# Side-chain changes in a minibinder against a Bacillus hemerythrin domain-containing protein

The starting design was a 64-residue helical minibinder, modelled with its first and third helices lying against a hemerythrin domain-containing protein from Bacillus.

Target sequence: MLSCHHNGQFIEGLPLSPGLQLLKNEHVALNEQKKDIYDQARGLISSLSKGIYKIEEIIDLRDNVLSFFKELHAHSEKEEEYLFNMMAVHMDRHSGPLVVMELEHEEAKRLINQFLGNTEHSTDGKETSAAIENCRLIIEAYHVLSSHFMKEEQVLFPMAENVLSDDQKEDLWKHVANAS

Starting design: MSKREKALAMFPAIVEAFRIYFGSDDPDSEDYVRRILKDEGNMSEKEVRSMIRVLRKMRKRLRQ

A model of the two together, with the target as the first chain:
Amino acid sequence: MLSCHHNGQFIEGLPLSPGLQLLKNEHVALNEQKKDIYDQARGLISSLSKGIYKIEEIIDLRDNVLSFFKELHAHSEKEEEYLFNMMAVHMDRHSGPLVVMELEHEEAKRLINQFLGNTEHSTDGKETSAAIENCRLIIEAYHVLSSHFMKEEQVLFPMAENVLSDDQKEDLWKHVANAS
Amino acid sequence: MSKREKALAMFPAIVEAFRIYFGSDDPDSEDYVRRILKDEGNMSEKEVRSMIRVLRKMRKRLRQ
């Protein structure tokens, strides 16, 4: 009968090779930035729901979202071009967990790009309901990315650590650290 | 089932599979893990086979 060991703590506590650790460490700043824009978007929805429209707050949110998107894009490109391609030697690229990770990258980027596109031209007379819907795009992107980073830390990075070869781990480090 | 709905089921099932596979030395755990991945994770037979190969590699590495 059996008591089972809890691999969740074990998996999350595993030492990671330098390339994987760097990608995991990048989540710290990304989580901080996305929390900030999430909080801004929620605050703006509250104000807009009361009929208070402050264009400067929308512009400020847009600036912060653009900054976040640049960091997210750089991070996700390293994952897709290097980590996921290396893992594809060991598992199917177009099904299973790898395709799920790519679809979540695409969904988060789609939501953010839609926000940036919808807010590119600030004009007088913008509808409060449209501004609320734009902020909801950021709320949804926050949830997609929060779940995504958790899946990477709990599942994908531990899998990668245990299936990538030493040569693949070294190559990952060189590419993601830019440590030529 | 949509790709998003399939994705929502897959990762909780993989987390459960990790817990069972590495939390027990029971020789039947692999069969149970296959059923969880298929039935709860909505994974195809090809996806389940791929995941089992990964789990076996992880176990081998962790024993070293």
């Amino acid at each position: 009968m059996l008591s089972c060991h809890h691999n969740g703590q074990f998996i999350e506590g595993l030492p990671l090779s330098p390339g994987l650790q760097l990608l995991k460490n990048e989540h710290v700043a990304l989580n901080e930035q996305k929390k900030d824009i999430y909080d801004q978007a929620r605050g703006l929805i509250s104000s807009l729901s009361k009929g208070i429209y402050k264009i400067e707050e929308i512009i400020d949110l847009r600036d912060n979202v653009l900054s976040f998107f640049k960091e997210l894009h750089a991070h996700s490109e390293k994952e897709e071009e290097y980590l996921f391609n290396m893992m594809a030697v060991h598992m199917d690229r177009h099904s299973g967990p790898l395709v799920v990770m790519e679809l979540e990258h695409e969904e988060a980027k789609r939501l953010i790009n839609q926000f940036l596109g919808n807010t590119e031209h600030s004009t007088d007379g913008k509808e409060t309901s449209a501004a609320i819907e734009n902020c909801r795009l950021i709320i949804e992107a926050y949830h997609v990315l929060s779940s995504h980073f958790m899946k990477e830390e709990q599942v994908l990075f531990p899998m990668a650590e245990n299936v990538l070869s030493d040569d693949q781990k070294e190559d990952l480090w060189k590419h993601v650290a830019n440590a030529s | 089932m949509s790709k998003r709905e399939k994705a929502l089921a897959m990762f909780p099932a993989i987390v459960e599979a990790f817990r069972i596979y590495f939390g027990s030395d029971d020789p039947d755990s692999e069969d149970y893990v296959r059923r969880i991945l298929k039935d709860e994770g909505n994974m195809s037979e090809k996806e389940v086979r791929s995941m089992i190969r990964v789990l076996r590699k992880m176990r081998k590495r962790l024993r070293q």

Along binder helix 1, Met10, Phe11, Ile14 and Phe18 covered a largely nonpolar target surface including Pro97, Val100, Val155 and Met159. Binder helix 3 ran past the target's His90, Met91 and Asn162. Every structure, and every gain, loss or tie described here, was computed rather than measured.

## Step 1: R4Y, A7W, R19A and V54P

For predicted binding, these mutations were very harmful, leaving no reliable placement on the target. Binder Arg4 had formed a salt bridge with target Glu140, which tyrosine cannot do. Tryptophan may have crowded target Val100, and proline probably distorted helix 3 where Val54 had met target Met91 and Met159. Their individual effects could not be separated.

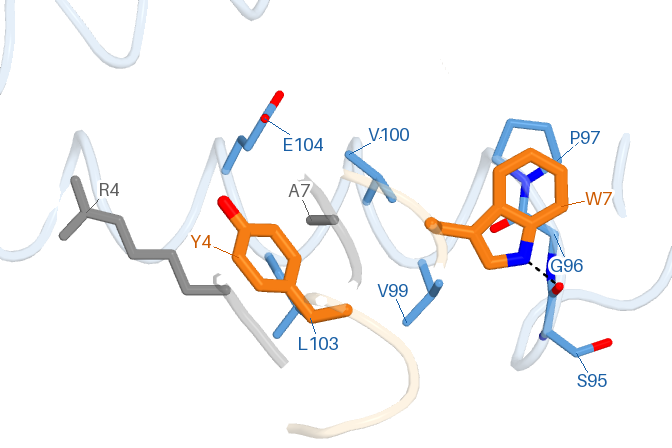
A7W and R4Y near target Val100, Leu103 and Glu104, with old side chains gray, new ones orange and target residues blue. Here and below, any dashes link polar atoms that lie close in one sampled model; the discussion ignores those that don't recur across predictions.

## Step 2: F11Y, F18T, R19I and R61K

This set was a probable severe impairment, and the modelled docking became uncertain. Binder Phe11 had nestled among target Pro97, Val100, Met101, Lys151 and Val155, while Phe18 covered target Ile11, Val155 and Met159. Adding a hydroxyl to one ring and replacing the other with small, polar threonine may have spoiled this hydrophobic packing, although neither change was isolated.

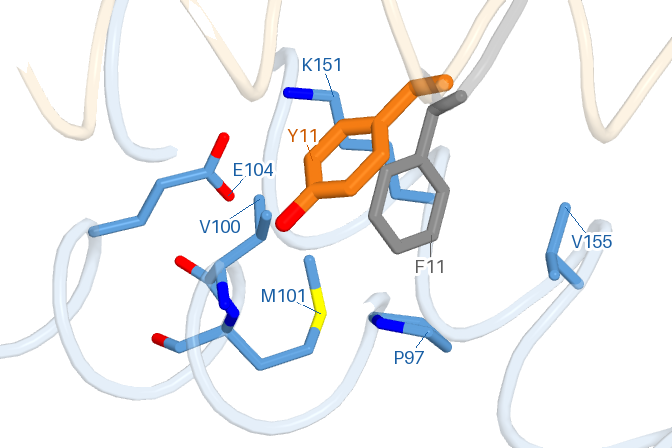
F11Y, laid onto the earlier design's pose, near target Pro97, Met101 and Val155.

## Step 3: F11L, S50V, M51L and K57S

Relative to the best design so far, these mutations were likely very detrimental, yielding no dependable complex. Leucine kept binder position 11 nonpolar but lacked the broad ring. Also replaced were Met51, which had rested on target Pro97 and Met159, and Lys57, which had hydrogen-bonded to target His90. Any of these could have contributed.

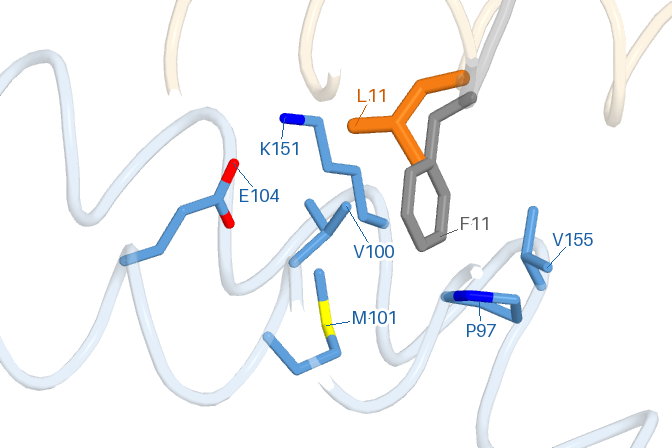
F11L, laid onto the earlier design's pose, near target Val100, Met101 and Lys151.

## Step 4: G23A

With G23A, predicted binding weakened. Gly23, in a binder loop, had only grazed target Ser3, Cys4 and Asn7. Alanine made no lasting contact, and binder Phe18 lost its contact with target Val155. The less flexible residue may have shifted the neighbouring helix in this sequence context.

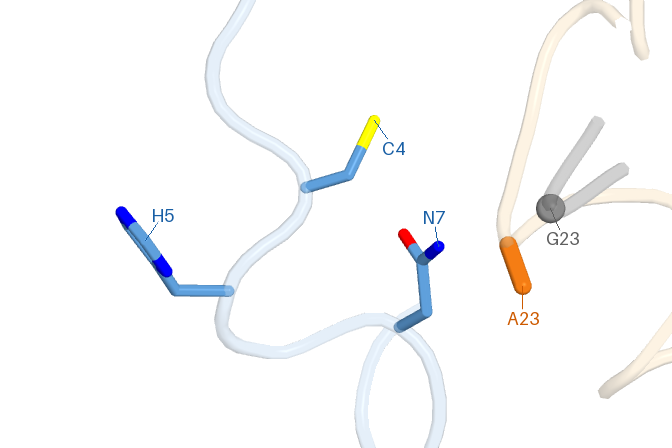
G23A near target Cys4, His5 and Asn7.

## Step 5: R4T

Due to R4T, the modelled interaction was badly undermined, and the binder's position became unresolved. Threonine is short and uncharged, so it could not replace arginine's salt bridge to target Glu140. This lone mutation suggested that the charge pair was an important anchor. The starting design remained the best so far.

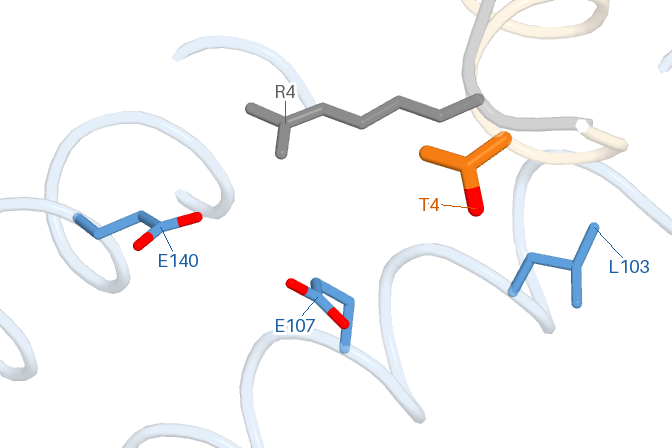
R4T, laid onto the earlier design's pose, near target Leu103, Glu107 and Glu140.

## Step 6: M10N, F11Y, R19Q and M51R

With these mutations, the best design so far was predicted to remain much the better binder, and the variant had no convincing fit. Binder Met10, Phe11 and Met51 had all touched target Pro97. Placing polar or charged groups around that nonpolar ring would plausibly cost hydration without supplying partners in return.

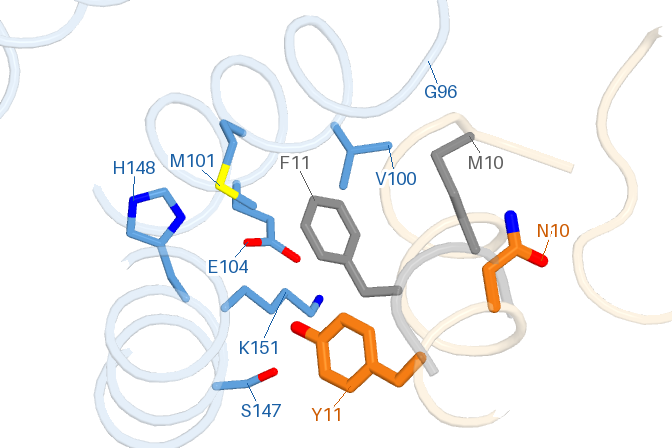
F11Y and M10N, laid onto the earlier design's pose, near target Gly96, Val100 and Lys151.

## Step 7: K3D, R4D, F22M and G23N

For computed binding, this combination was very harmful, and no trustworthy arrangement emerged. Binder Lys3 had leaned on target Leu103, whereas Phe22 and Gly23 had only brushed the target. Aspartate at position 4 would turn attraction to target Glu140 into repulsion, a plausible cause given step 5.

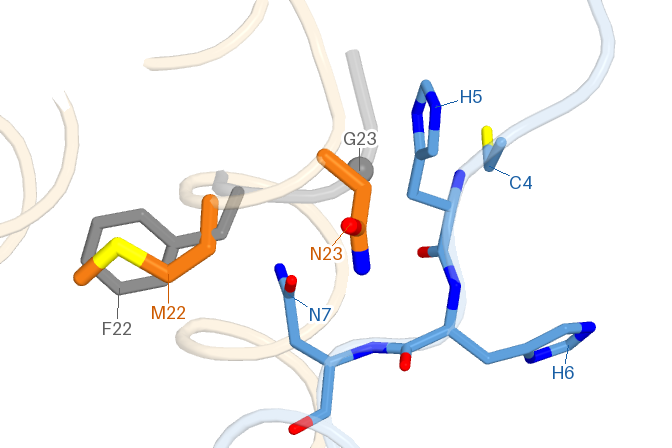
G23N and F22M, laid onto the earlier design's pose, near target Cys4, His6 and Asn7.

## Step 8: R19N and F22L

This pair was a probable improvement and was carried forward. Both original residues had merely skimmed target Asn7. Binder Asn19 now hydrogen-bonded to the backbone of target Gly8, and Leu22 settled against target Ile11. A short amide and a branched aliphatic group apparently fitted this edge better, although the credit could not be divided.

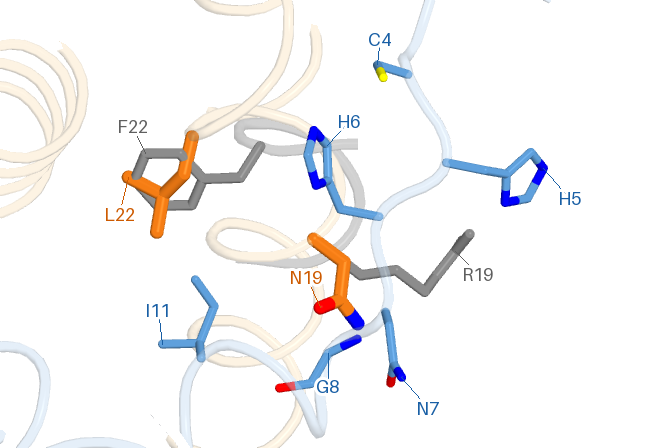
R19N and F22L near target Asn7, Gly8 and Ile11.

## Step 9: M51E

Relative to the new best design so far, M51E was likely highly detrimental, with no secure binding position found. Binder Met51 had lain against target Met159. Glutamate is similar in length, so the likelier problem was forcing a charge onto a hydrophobic surface.

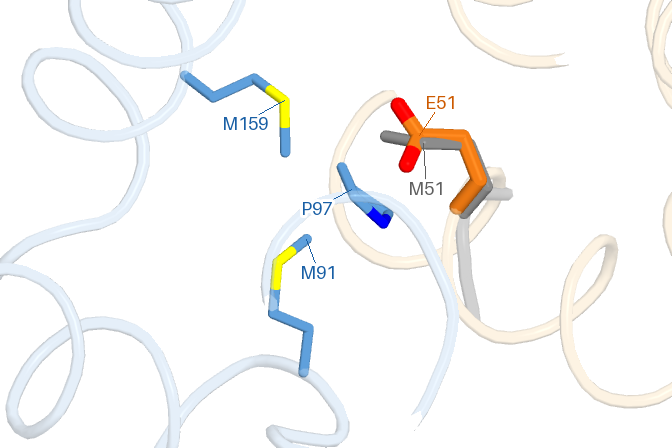
M51E, laid onto the earlier design's pose, near target Met91, Pro97 and Met159.

## Step 10: F11M

With F11M, predicted binding weakened sharply, and the docking became unreliable. Hydrophobicity alone was apparently insufficient at this binder position. Flexible methionine probably could not fill the space between target Pro97, Met101 and Val155 as the flat, rigid ring had.

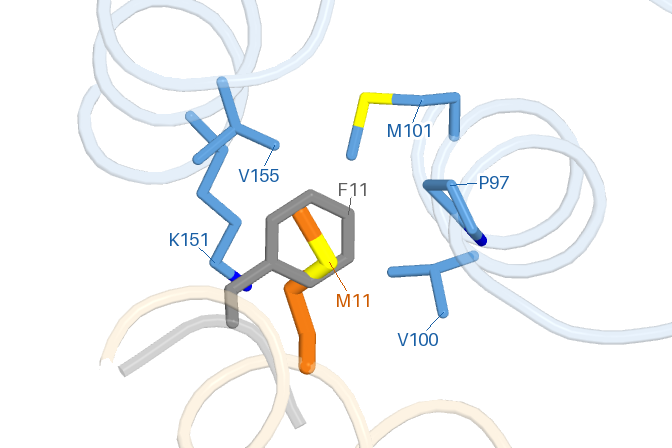
F11M near target Pro97, Val100, Met101, Lys151 and Val155.

## Step 11: S50D

Due to S50D, the computed interaction was reinforced, and the mutation was kept. Binder Ser50 had scarcely reached target Met91 and Asp92. Aspartate put a like charge near target Asp92, and binder Lys3 lost contact with target Leu103, neither of which explained a gain. However, binder Lys46 formed a new salt bridge with Asp92, perhaps because Asp50, one helical turn away, helped orient it.

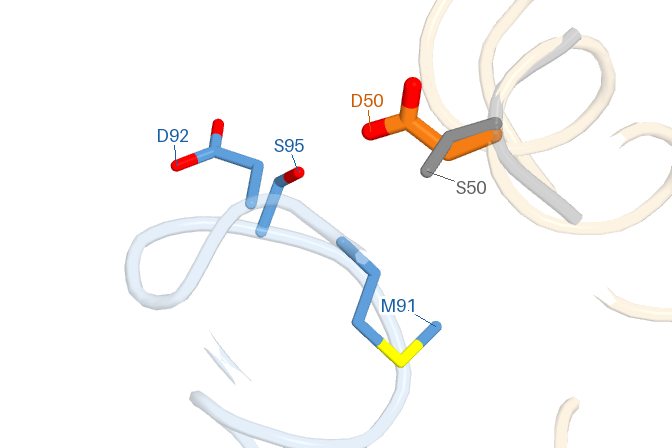
S50D near target Met91, Asp92 and Ser95.

## Step 12: K3Y, G23A, R53H and K57L

With these mutations, the best design so far was predicted to be outperformed, and all were carried forward. Binder Tyr3 spread over target Leu103, Glu104 and Glu107, where lysine no longer made stable contact. His53 rested on target His90, which arginine had hardly reached. Leu57 traded lysine's hydrogen bond to His90 for packing against it and target Val163.

Binder Asp50 now touched target Met91 and hydrogen-bonded to the backbone of Asp92, no longer showing the like-charge approach, while binder Ala7 lost contact with target Val100. The added packing plausibly drove the gain, but no mutation was isolated. Ala23 again made no lasting contact, so its earlier cost may have been outweighed or absent here.

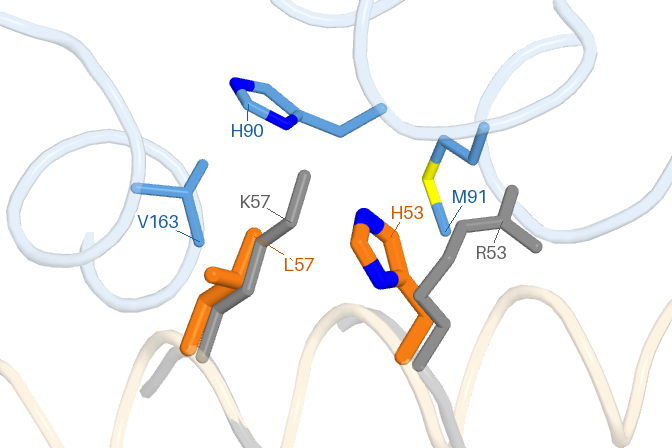
K57L and R53H near target His90, Met91 and Val163.

## Step 13: L8Y

For predicted binding, L8Y was inconsequential, and it was not kept. Neither leucine nor tyrosine at this binder position consistently touched the target, so the larger ring presumably had nothing to engage.

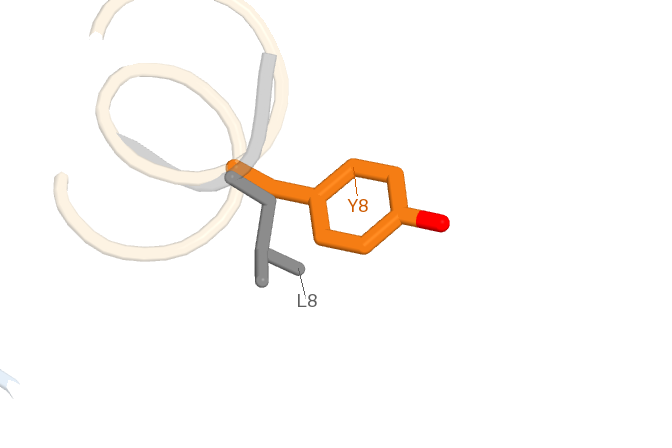
L8Y, with no target residue close enough to be drawn.

## Step 14: R4Q, F11Y, F18Y and M58P

This set was a probable severe impairment, producing no credible complex. Glutamine removed the charge of binder Arg4, which by then bridged target Glu107 and Glu140. The tyrosines brought hydroxyls into hydrophobic contacts, and proline probably disrupted helix 3 where Met58 had met target Met159 and Asn162.

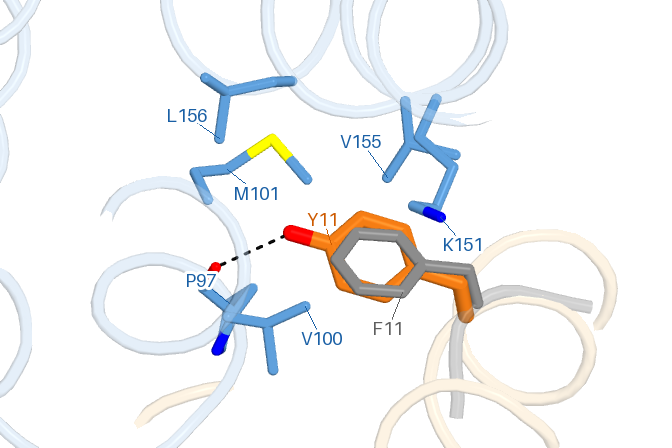
F11Y near target Met101, Lys151, Val155 and Leu156.

## Step 15: F11L, I14V, N19S and L62H

Relative to the best design so far, these mutations were likely very detrimental, again leaving the placement uncertain. Smaller side chains at binder positions 11 and 14 may have left gaps over target Pro97 and Val155. Serine might not reach the backbone of target Gly8, and histidine added polarity where Leu62 had touched target Ile11 and Asn162. The blame could not be apportioned.

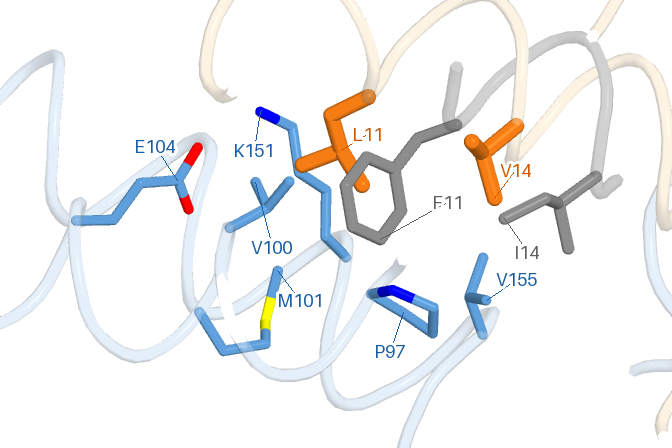
F11L and I14V, laid onto the earlier design's pose, near target Pro97, Val100 and Val155.

## The resulting design

The best design overall came from step 12 and carried K3Y, R19N, F22L, G23A, S50D, R53H and K57L. It was predicted to bind far better than the starting design, with a confidently modelled interface.

Final design: MSYREKALAMFPAIVEAFNIYLASDDPDSEDYVRRILKDEGNMSEKEVRDMIHVLRLMRKRLRQ

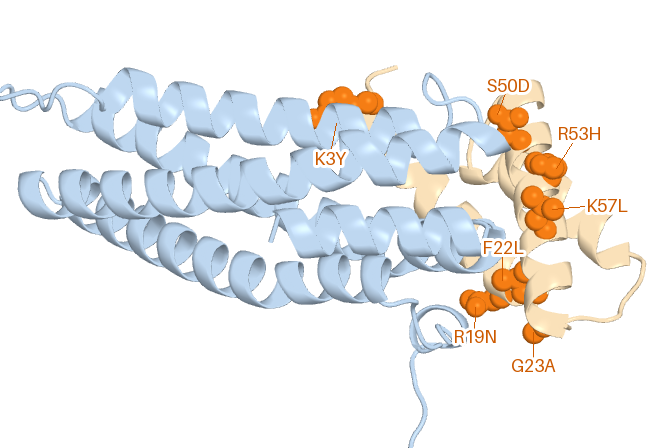
The whole final complex, with the target pale blue, the binder pale orange and side chains that differ from the start as orange spheres.

## What the predictions favored

The predictions favored a hydrophobic centre over target Pro97, Val100, Val155 and Met159, with phenylalanine at binder position 11 and methionine at 51. Nonpolar residues at binder positions 10, 14, 18, 54 and 58 completed it, although these were changed only in combinations. Arginine was favored at position 4, facing target Glu107 and Glu140.

The predicted gains came at the edges: binder Asn19 and Leu22 by target Gly8 and Ile11, Asp50 with Lys46 by target Asp92, Tyr3 over target Leu103, and His53 and Leu57 around target His90. Of these mutations, only S50D improved the prediction in a step of its own.

The predictions argued against replacing Phe11, removing the positive charge at position 4 or placing a charge against target Met159. More tentatively, they disfavored polar groups in the hydrophobic centre and proline in helix 3.